The target is a bacterial DUF4242 domain-containing protein.

Target sequence: MPTYVIEREINGIGDSSAEQLKAISQSSCNVLNKFGSDIKWNHSYVTGDKIYCVYDAPSEELIREHARQGGFPANSISKVASIISPATAE

Starting binder sequence: SNPAFDDAVLMYKFAEEEKDPKNKRFIFIMIFSNLLQIARENGLARLAGGIRFKDIFKMSIAEIRRNAKILIDALDVELKKLQ

The predicted pose of the binder on its target:
């Protein structure tokens, strides 16, 4: 199943408390339950004004539908072609 | 047209159909945050009133729904003037 990186522009998200981030995560999980095993949330990186979400899904369209049902912005959706790291240099 | 605004309006319609109160409240938090961001990005920051994402978490669902509807109606008018 393909991996995608979704960029979500949320003003001031980096200032969110641990409790607020827990609430965001709980809501994301609740929405994901509606999609069963068709979408897998791996993790997200929260920056000052943007979240970078890493999802496994069968298509970009399903990611957009998930975003619409959860109220999450999906400003950019990029299909992952490959992953590189220091290990790739070996 | 403004695709982000059109999406936010569609999300509002979906949120009205959500039956789980906790999910419904959170979805409305996100919609209102999106609408505030749309206002800021289109030179309509006055409509956002300095409200930050974390401030929305303190509002009741009734307050969020009411303010989101008001903002949708205002943005619908104002964004059309910019086209």
């Amino acid at each position: 199943m393909p991996t995608y990186v979704i960029e979500r522009e949320i003003n001031g998200i980096g200032d969110s408390s641990a409790e607020q981030l827990k609430a965001i995560s709980q809501s994301s999980c609740n929405v994901l339950n509606k999609f069963g095993s068709d979408i897998k949330w791996n993790h997200s990186y929260v920056t000052g004004d943007k979240i970078y979400c890493v999802y496994d899904a069968p298509s970009e369209e399903l990611i957009r539908e998930h975003a619409r049902q959860g109220g999450f912005p999906a400003n950019s959706i990029s299909k992952v072609a490959s992953i590189i790291s220091p290990a790739t240099a070996e | 047209s403004n695709p982000a605004f059109d999406d936010a309006v569609l999300m509002y319609k979906f949120a009205e159909e959500e039956k789980d109160p906790k999910n419904k409240r959170f979805i409305f938090i996100m919609i209102f945050s999106n609408l505030l961001q749309i206002a800021r990005e289109n030179g309509l920051a006055r409509l956002a009133g300095g409200i930050r994402f974390k401030d929305i978490f303190k509002m009741s669902i009734a307050e969020i729904r009411r303010n989101a509807k008001i903002l949708i109606d205002a943005l619908d008018v104002e964004l059309k003037k910019l086209q």

Every structure described here, and every gain, loss or lack of change in binding, is computed rather than measured.

## Design 1: positions 11 and 14

The binder's first helix receives serine in place of Met11 and tyrosine in place of Phe14. Both old residues rest against target Arg68, and Met11 also meets target Gly71.

The modelled interaction gets much stronger, so this becomes the working design, the basis for further mutations until another improves on it. Ser11 hydrogen-bonds to the Arg68 backbone. Tyr14 keeps the Arg68 contact, reaches target Gln69 and hydrogen-bonds to target Glu65. The two new hydroxyls probably outweigh a hydrogen bond lost between binder Asn34 and Gly71.

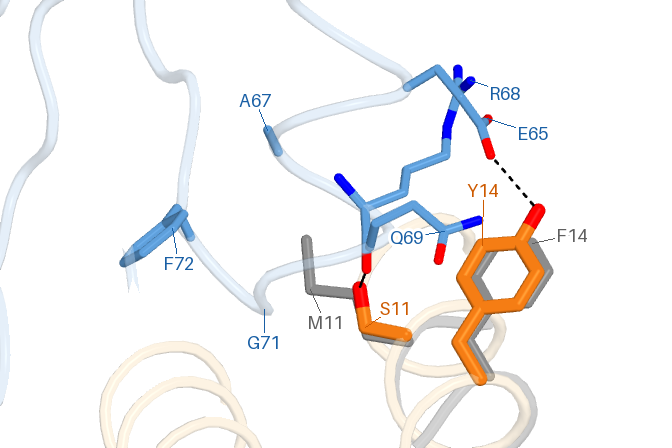
Serine in place of Met11 and tyrosine in place of Phe14 (old side chains gray, new ones orange), with target Glu65, Arg68 and Gln69 in blue. Here and below, any dashes link polar atoms that lie close in one sampled model; the text counts only contacts that most of the models share.

## Design 2: positions 26 and 34

The second helix takes glutamine in place of Phe26, which touches target Ala23 and Ser27, and glycine in place of Asn34, which touches target Pro73.

Computed binding is essentially unchanged, and neither mutation is kept. Gln26 covers the same residues plus target Ile24, while Gly34 has no lasting contact. Neither original side chain seems indispensable.

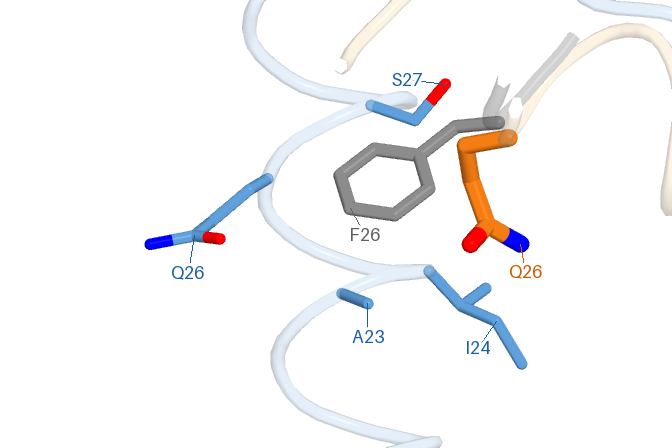
Glutamine in place of Phe26, near target Ala23, Ile24 and Ser27.

## Design 3: positions 34 and 57

Isoleucine goes in place of Asn34, beside target Pro73, and glutamine in place of third-helix Phe57, which lies against target Gln20.

This is a far poorer predicted binder, although Ile34 still meets Pro73 and Gln57 adds a hydrogen bond to Gln20. The contacts do not explain the drop, a reminder that an extra hydrogen bond guarantees nothing.

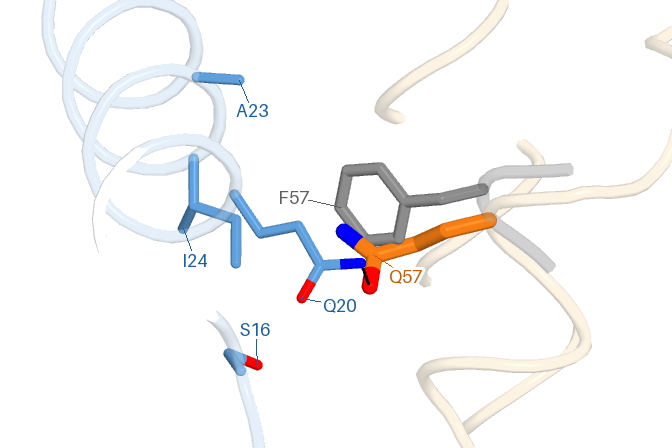
Glutamine in place of Phe57, with target Gln20 and Ile24.

## Design 4: positions 27 and 37

The second helix has valine in place of Ile27 and arginine in place of Gln37. The old residues touch target Gly70 and Glu9, respectively.

The pair is expected to reduce affinity. Both contacts persist, and Arg37 hydrogen-bonds to the Glu9 backbone. However, binder Asn34 and Arg40 lose touch with target Pro73 and Asn11, which may cost more than is gained elsewhere.

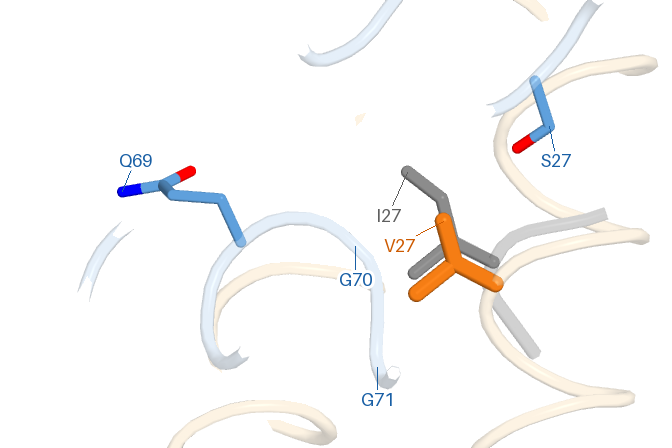
Valine in place of Ile27, beside target Gly70.

## Design 5: positions 18 and 31

Tyrosine comes in place of Glu18, a loop residue salt-bridged to target Lys34, and asparagine in place of second-helix Ile31, which grazes target Gly71.

The modelled interaction holds level, and the working design stays. Tyr18 meets target Val31 and Lys34 and hydrogen-bonds to target Asn30, while binder Asn23 switches its hydrogen bond from Asn30 to target Ser27. Asn31 and Gly71 bond through their backbones. These contacts may offset the lost salt bridge.

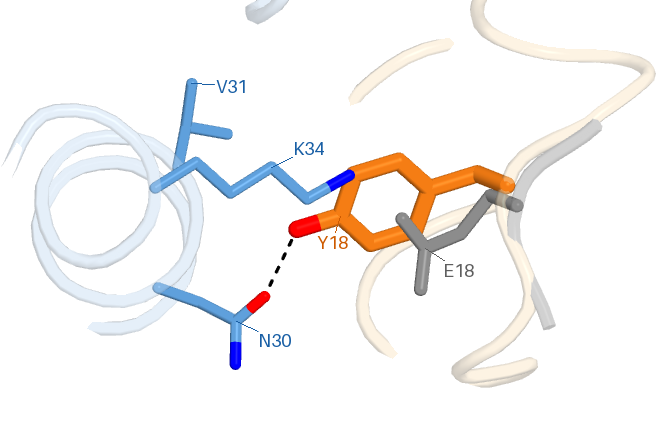
Tyrosine in place of Glu18, with target Asn30, Val31 and Lys34.

## Design 6: positions 14 and 18

Here threonine is in place of Tyr14, which engages target Glu65, Arg68 and Gln69, and tryptophan in place of Glu18, the partner of target Lys34.

Computed binding goes down. Thr14 only brushes Gln69, and Trp18 lies against target Val31 and Lys34 with no salt bridge. Threonine has a hydroxyl too, but is probably too short to carry it to Glu65.

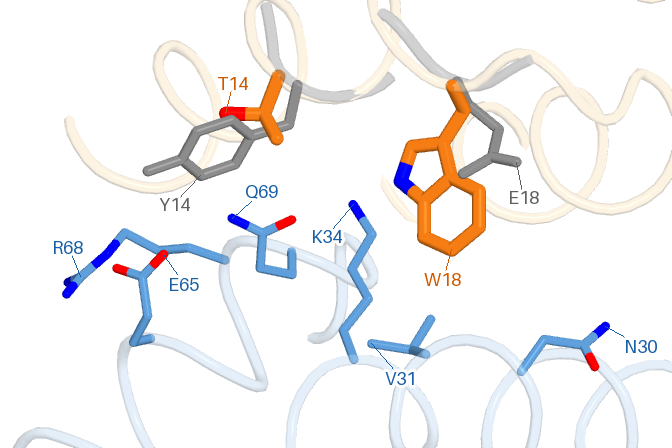
Threonine in place of Tyr14 and tryptophan in place of Glu18, with target Lys34, Glu65 and Gln69.

## Design 7: positions 7 and 23

The mutations are isoleucine in place of first-helix Asp7, salt-bridged to target Arg68, and leucine in place of second-helix Asn23, hydrogen-bonded to target Asn30.

This is expected to be a much weaker binder. Ile7 still touches Arg68 but cannot pair with its charge, and Leu23 merely skims Asn30 and its neighbours. Losing two polar interactions together is the likely cause.

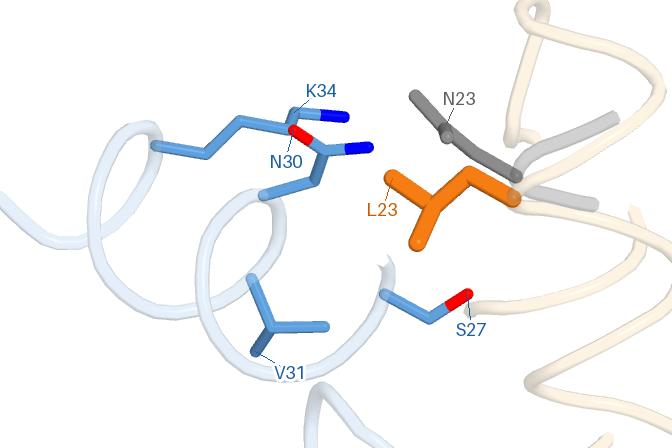
Leucine in place of Asn23, near target Ser27 and Asn30.

## Design 8: positions 7 and 40

Tryptophan stands in place of Asp7, the partner of target Arg68, and lysine in place of second-helix Arg40, which touches target Asn11.

Computed binding falls steeply. The binder cannot be placed reliably on the target, so its new contacts are unknown. Removing the charge that pairs with Arg68 is a plausible contributor.

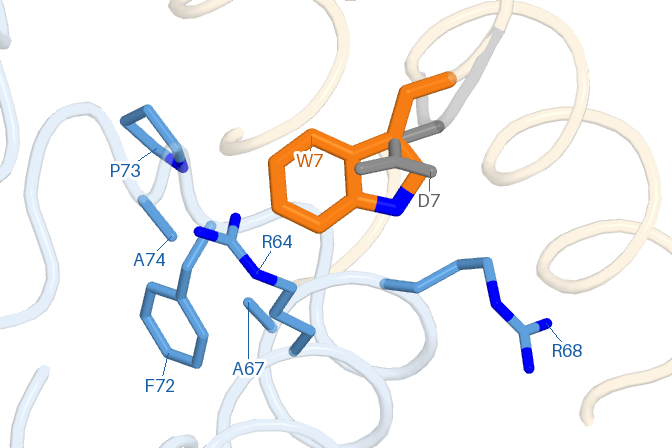
Tryptophan in place of Asp7, with target Arg64 and Arg68.

## Design 9: positions 7 and 26

This design puts leucine in place of Asp7, opposite target Arg68, and tryptophan in place of Phe26, against target Ala23 and Ser27.

The modelled interaction gets far weaker. Both new residues keep those neighbours, but the salt bridge disappears, as do binder Asn23's hydrogen bond to target Asn30 and binder Gln37's contact with target Glu9. Nonpolar contact with Arg68 appears a poor substitute for charge pairing.

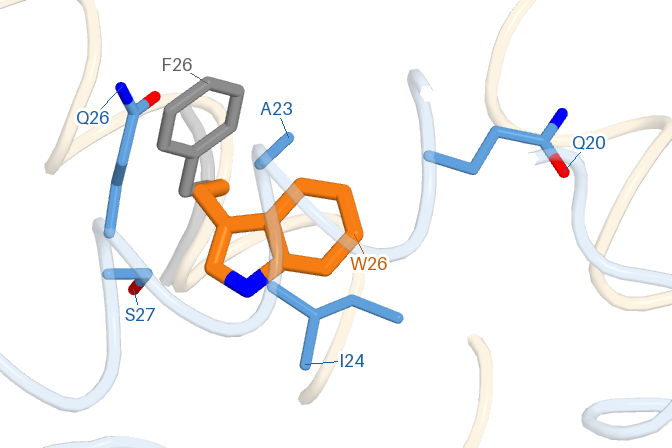
Tryptophan in place of Phe26, beside target Ala23 and Ser27.

## Design 10: positions 31 and 41

The second helix receives threonine in place of Ile31, at the edge of target Gly71, and lysine in place of Glu41, whose negative charge sits near that of target Glu9.

This is a better predicted binder and becomes the working design. Lys41 forms a salt bridge with Glu9, while Thr31 hardly meets Gly71. Binder Phe53 also gains a backbone hydrogen bond with target Asn11, and Phe57 reaches target Ile24. Turning repulsion into attraction is a likely explanation, though neither mutation is tested alone.

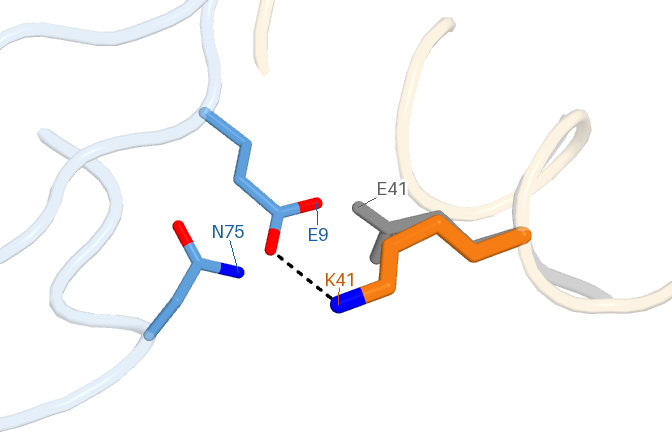
Lysine in place of Glu41, with target Glu9 and Asn75.

## Design 11: positions 54 and 57

The third helix takes serine in place of Lys54, which brushes target Gln20, and alanine in place of Phe57, which rests on target Ile24.

Predicted affinity stays about the same, and neither mutation is carried forward. Ser54 has no stable partner and Ala57 just grazes Gln20. New contacts may compensate: binder Met30 reaches target Ile10, and binder Gln37 hydrogen-bonds to target Glu9.

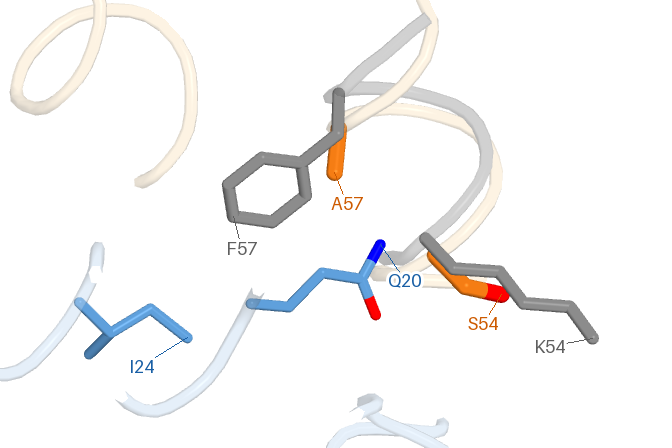
Serine in place of Lys54 and alanine in place of Phe57, near target Gln20 and Ile24.

## Design 12: positions 27 and 37

Tyrosine goes in place of Ile27, on target Gly70, and histidine in place of Gln37, on target Glu9.

These mutations are expected to reduce affinity sharply. Yet Tyr27 adds contact with target Val31, and His37 hydrogen-bonds to Glu9 and target Asn11. Binder Lys41 sits less snugly against Glu9, but the contacts scarcely account for so large a loss.

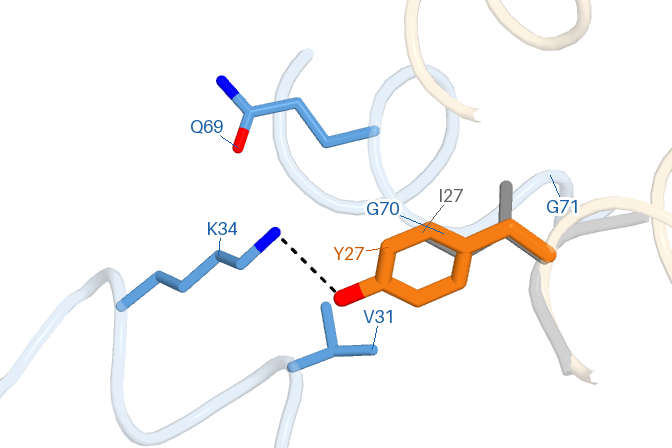
Tyrosine in place of Ile27, with target Val31 and Gly70.

## Design 13: positions 31 and 54

Histidine appears in place of both Thr31 and Lys54, which lightly touch target Gly71 and Gln20, respectively.

The result is a poorer predicted binder. Each histidine keeps the same faint contact, so the interface offers no clear reason.

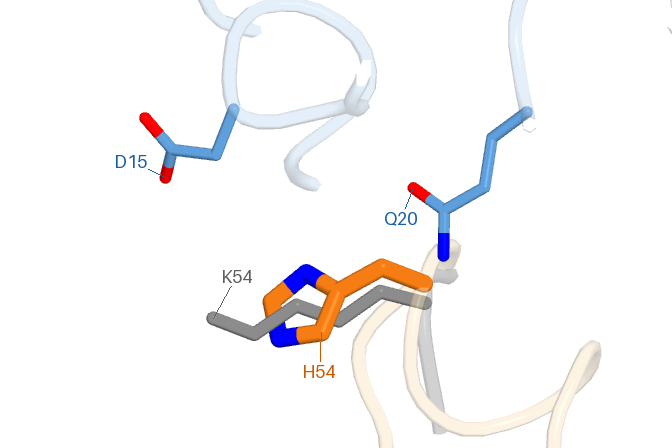
Histidine in place of Lys54, near target Asp15 and Gln20.

## Design 14: positions 37 and 53

Leucine comes in place of Gln37, beside target Glu9, and lysine in place of third-helix Phe53, which nestles among target Ile10, Ile13 and Ile24.

The modelled interaction weakens. Leu37 still meets Glu9, and Lys53 hydrogen-bonds to the backbone of target Asn11, but it leaves the isoleucines behind. A charged side chain probably suits this hydrophobic patch poorly.

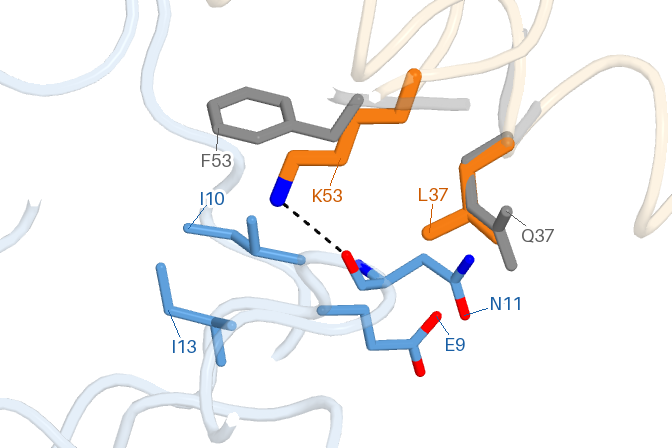
Leucine in place of Gln37 and lysine in place of Phe53, with target Glu9, Ile10, Asn11 and Ile13 and the old binder overlaid on the new pose.

## Design 15: positions 7 and 14

The first helix carries glutamate in place of Asp7, salt-bridged to target Arg68, and aspartate in place of Tyr14, hydrogen-bonded to target Glu65.

Computed binding goes down markedly. Glu7 keeps the charge but only skims target Arg64 and Arg68. Asp14 takes over the salt bridge while giving up tyrosine's contacts, and binder Asn23 loses target Asn30. Charge alone seems insufficient, with reach and placement mattering too.

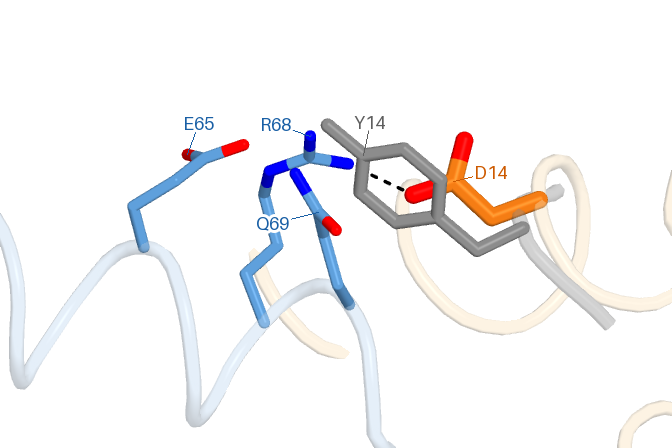
Aspartate in place of Tyr14, with target Glu65, Arg68 and Gln69.

## Design 16: positions 22 and 34

The second helix has arginine in place of Lys22, which lacks a consistent target partner, and isoleucine in place of Asn34, next to target Pro73.

A much weaker binder is expected. Arg22 grazes target Ser27 and Ile34 adds target Phe72, but binder Met30, Gln37 and Arg40 lose target Phe72, Glu9 and Asn11, respectively. Both designs with Ile34 fare badly while the one with glycine holds level, suggesting that branched bulk fits poorly here.

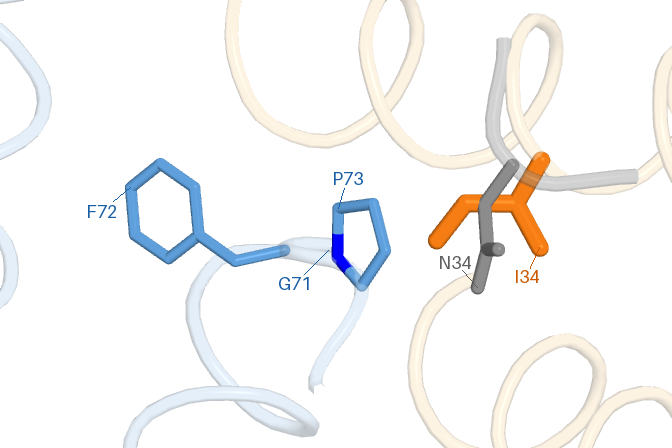
Isoleucine in place of Asn34, beside target Phe72 and Pro73.

## Design 17: positions 23 and 30

Tyrosine goes in place of both Asn23, hydrogen-bonded to target Asn30, and second-helix Met30, which lies on target Gly71 and Phe72.

Predicted affinity declines. Tyr30 keeps methionine's contacts and hydrogen-bonds to the backbone of target Ile24, but Tyr23 touches Asn30 without bonding to it. As with leucine at position 23, the missing hydrogen bond may contribute.

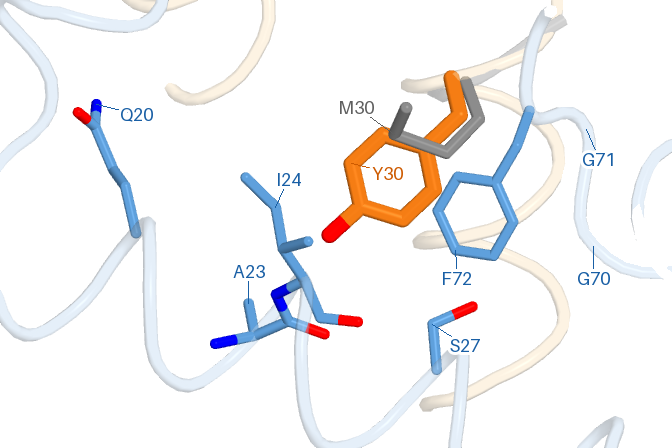
Tyrosine in place of Met30, with target Ile24, Gly71 and Phe72.

## Design 18: positions 26 and 40

Leucine is in place of Phe26, which in this working design touches target Ile24, Ser27, Val31 and Phe72, and asparagine in place of Arg40, beside target Asn11.

Computed binding hardly moves, so the working design stands. Leu26 meets target Ala23 and Ser27, and Asn40 just brushes Asn11. The broader contacts of the larger residues apparently add little.

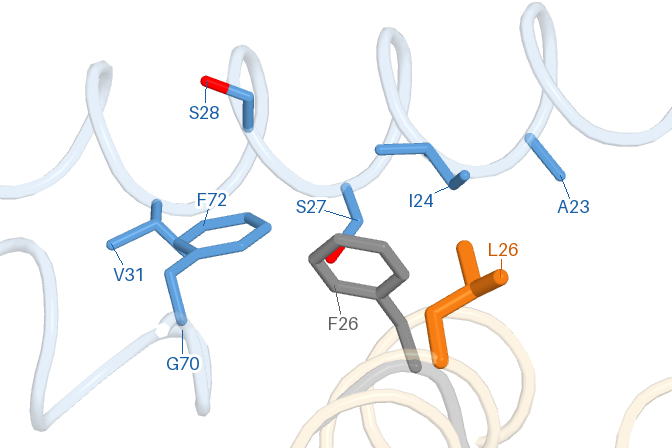
Leucine in place of Phe26, near target Ala23, Ser27 and Phe72.

## Design 19: positions 26 and 53

The binder receives threonine in place of Phe26, which spans target Ile24, Ser27, Val31 and Phe72, and leucine in place of Phe53, which meets target Ile10, Ile13 and Ile24.

The pair is expected to enhance affinity and enters the working design. Thr26 touches only Ser27 and Leu53 only Ile13, but binder Met30 now reaches Ile10 and Ile24, and binder Tyr14 sits more closely against target Glu65. The smaller side chains may let the binder settle better, though their separate effects are unknown.

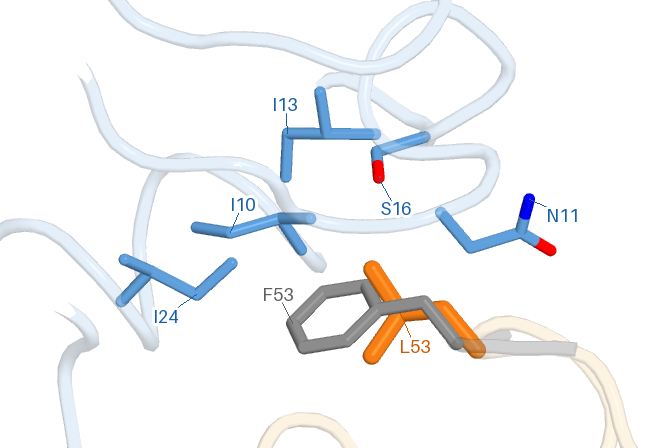
Leucine in place of Phe53, with target Ile10, Ile13 and Ile24.

## What the predictions favor

Design 19 is the best overall and a far better predicted binder than the start. It carries the mutations to Ser11, Tyr14, Thr26, Thr31, Lys41 and Leu53.

Final binder sequence: SNPAFDDAVLSYKYAEEEKDPKNKRTIFIMTFSNLLQIARKNGLARLAGGIRLKDIFKMSIAEIRRNAKILIDALDVELKKLQ

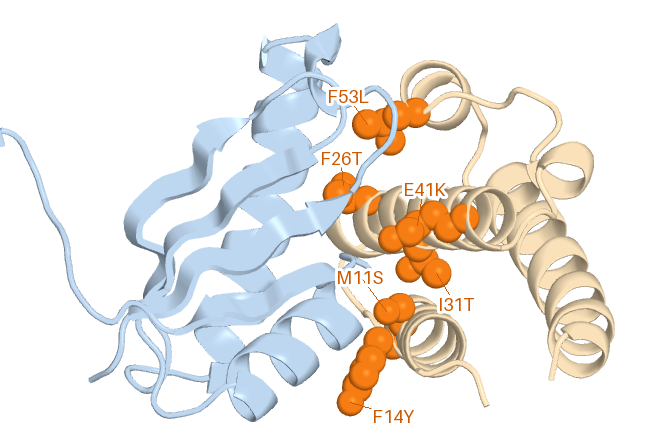
The final complex, with the target pale blue, the binder pale orange and side chains that differ from the start as orange spheres.

On the binder's first helix, the predictions favor well-placed polar groups around target Arg68: aspartate at position 7 for its charge, serine at 11 for its backbone, and tyrosine at 14 to lie against it and reach target Glu65. On the second helix, they favor asparagine at 23 facing target Asn30 and lysine at 41 facing target Glu9.

The preferred nonpolar contacts come from moderately sized side chains: binder Ile27 on target Gly70, Met30 among target Ile10, Ile24, Gly71 and Phe72, and Leu53 on target Ile13, accompanied by a small threonine at 26. Binder positions 18, 40, 54 and 57 each tolerate a substitution in at least one pairing.

Because the mutations come in pairs, blame for any single one remains an inference. Even so, the predictions argue against replacing binder Asp7, Asn23 or Gln37, shortening Tyr14, putting isoleucine at 34, or presenting a charge to the target's hydrophobic patch from position 53.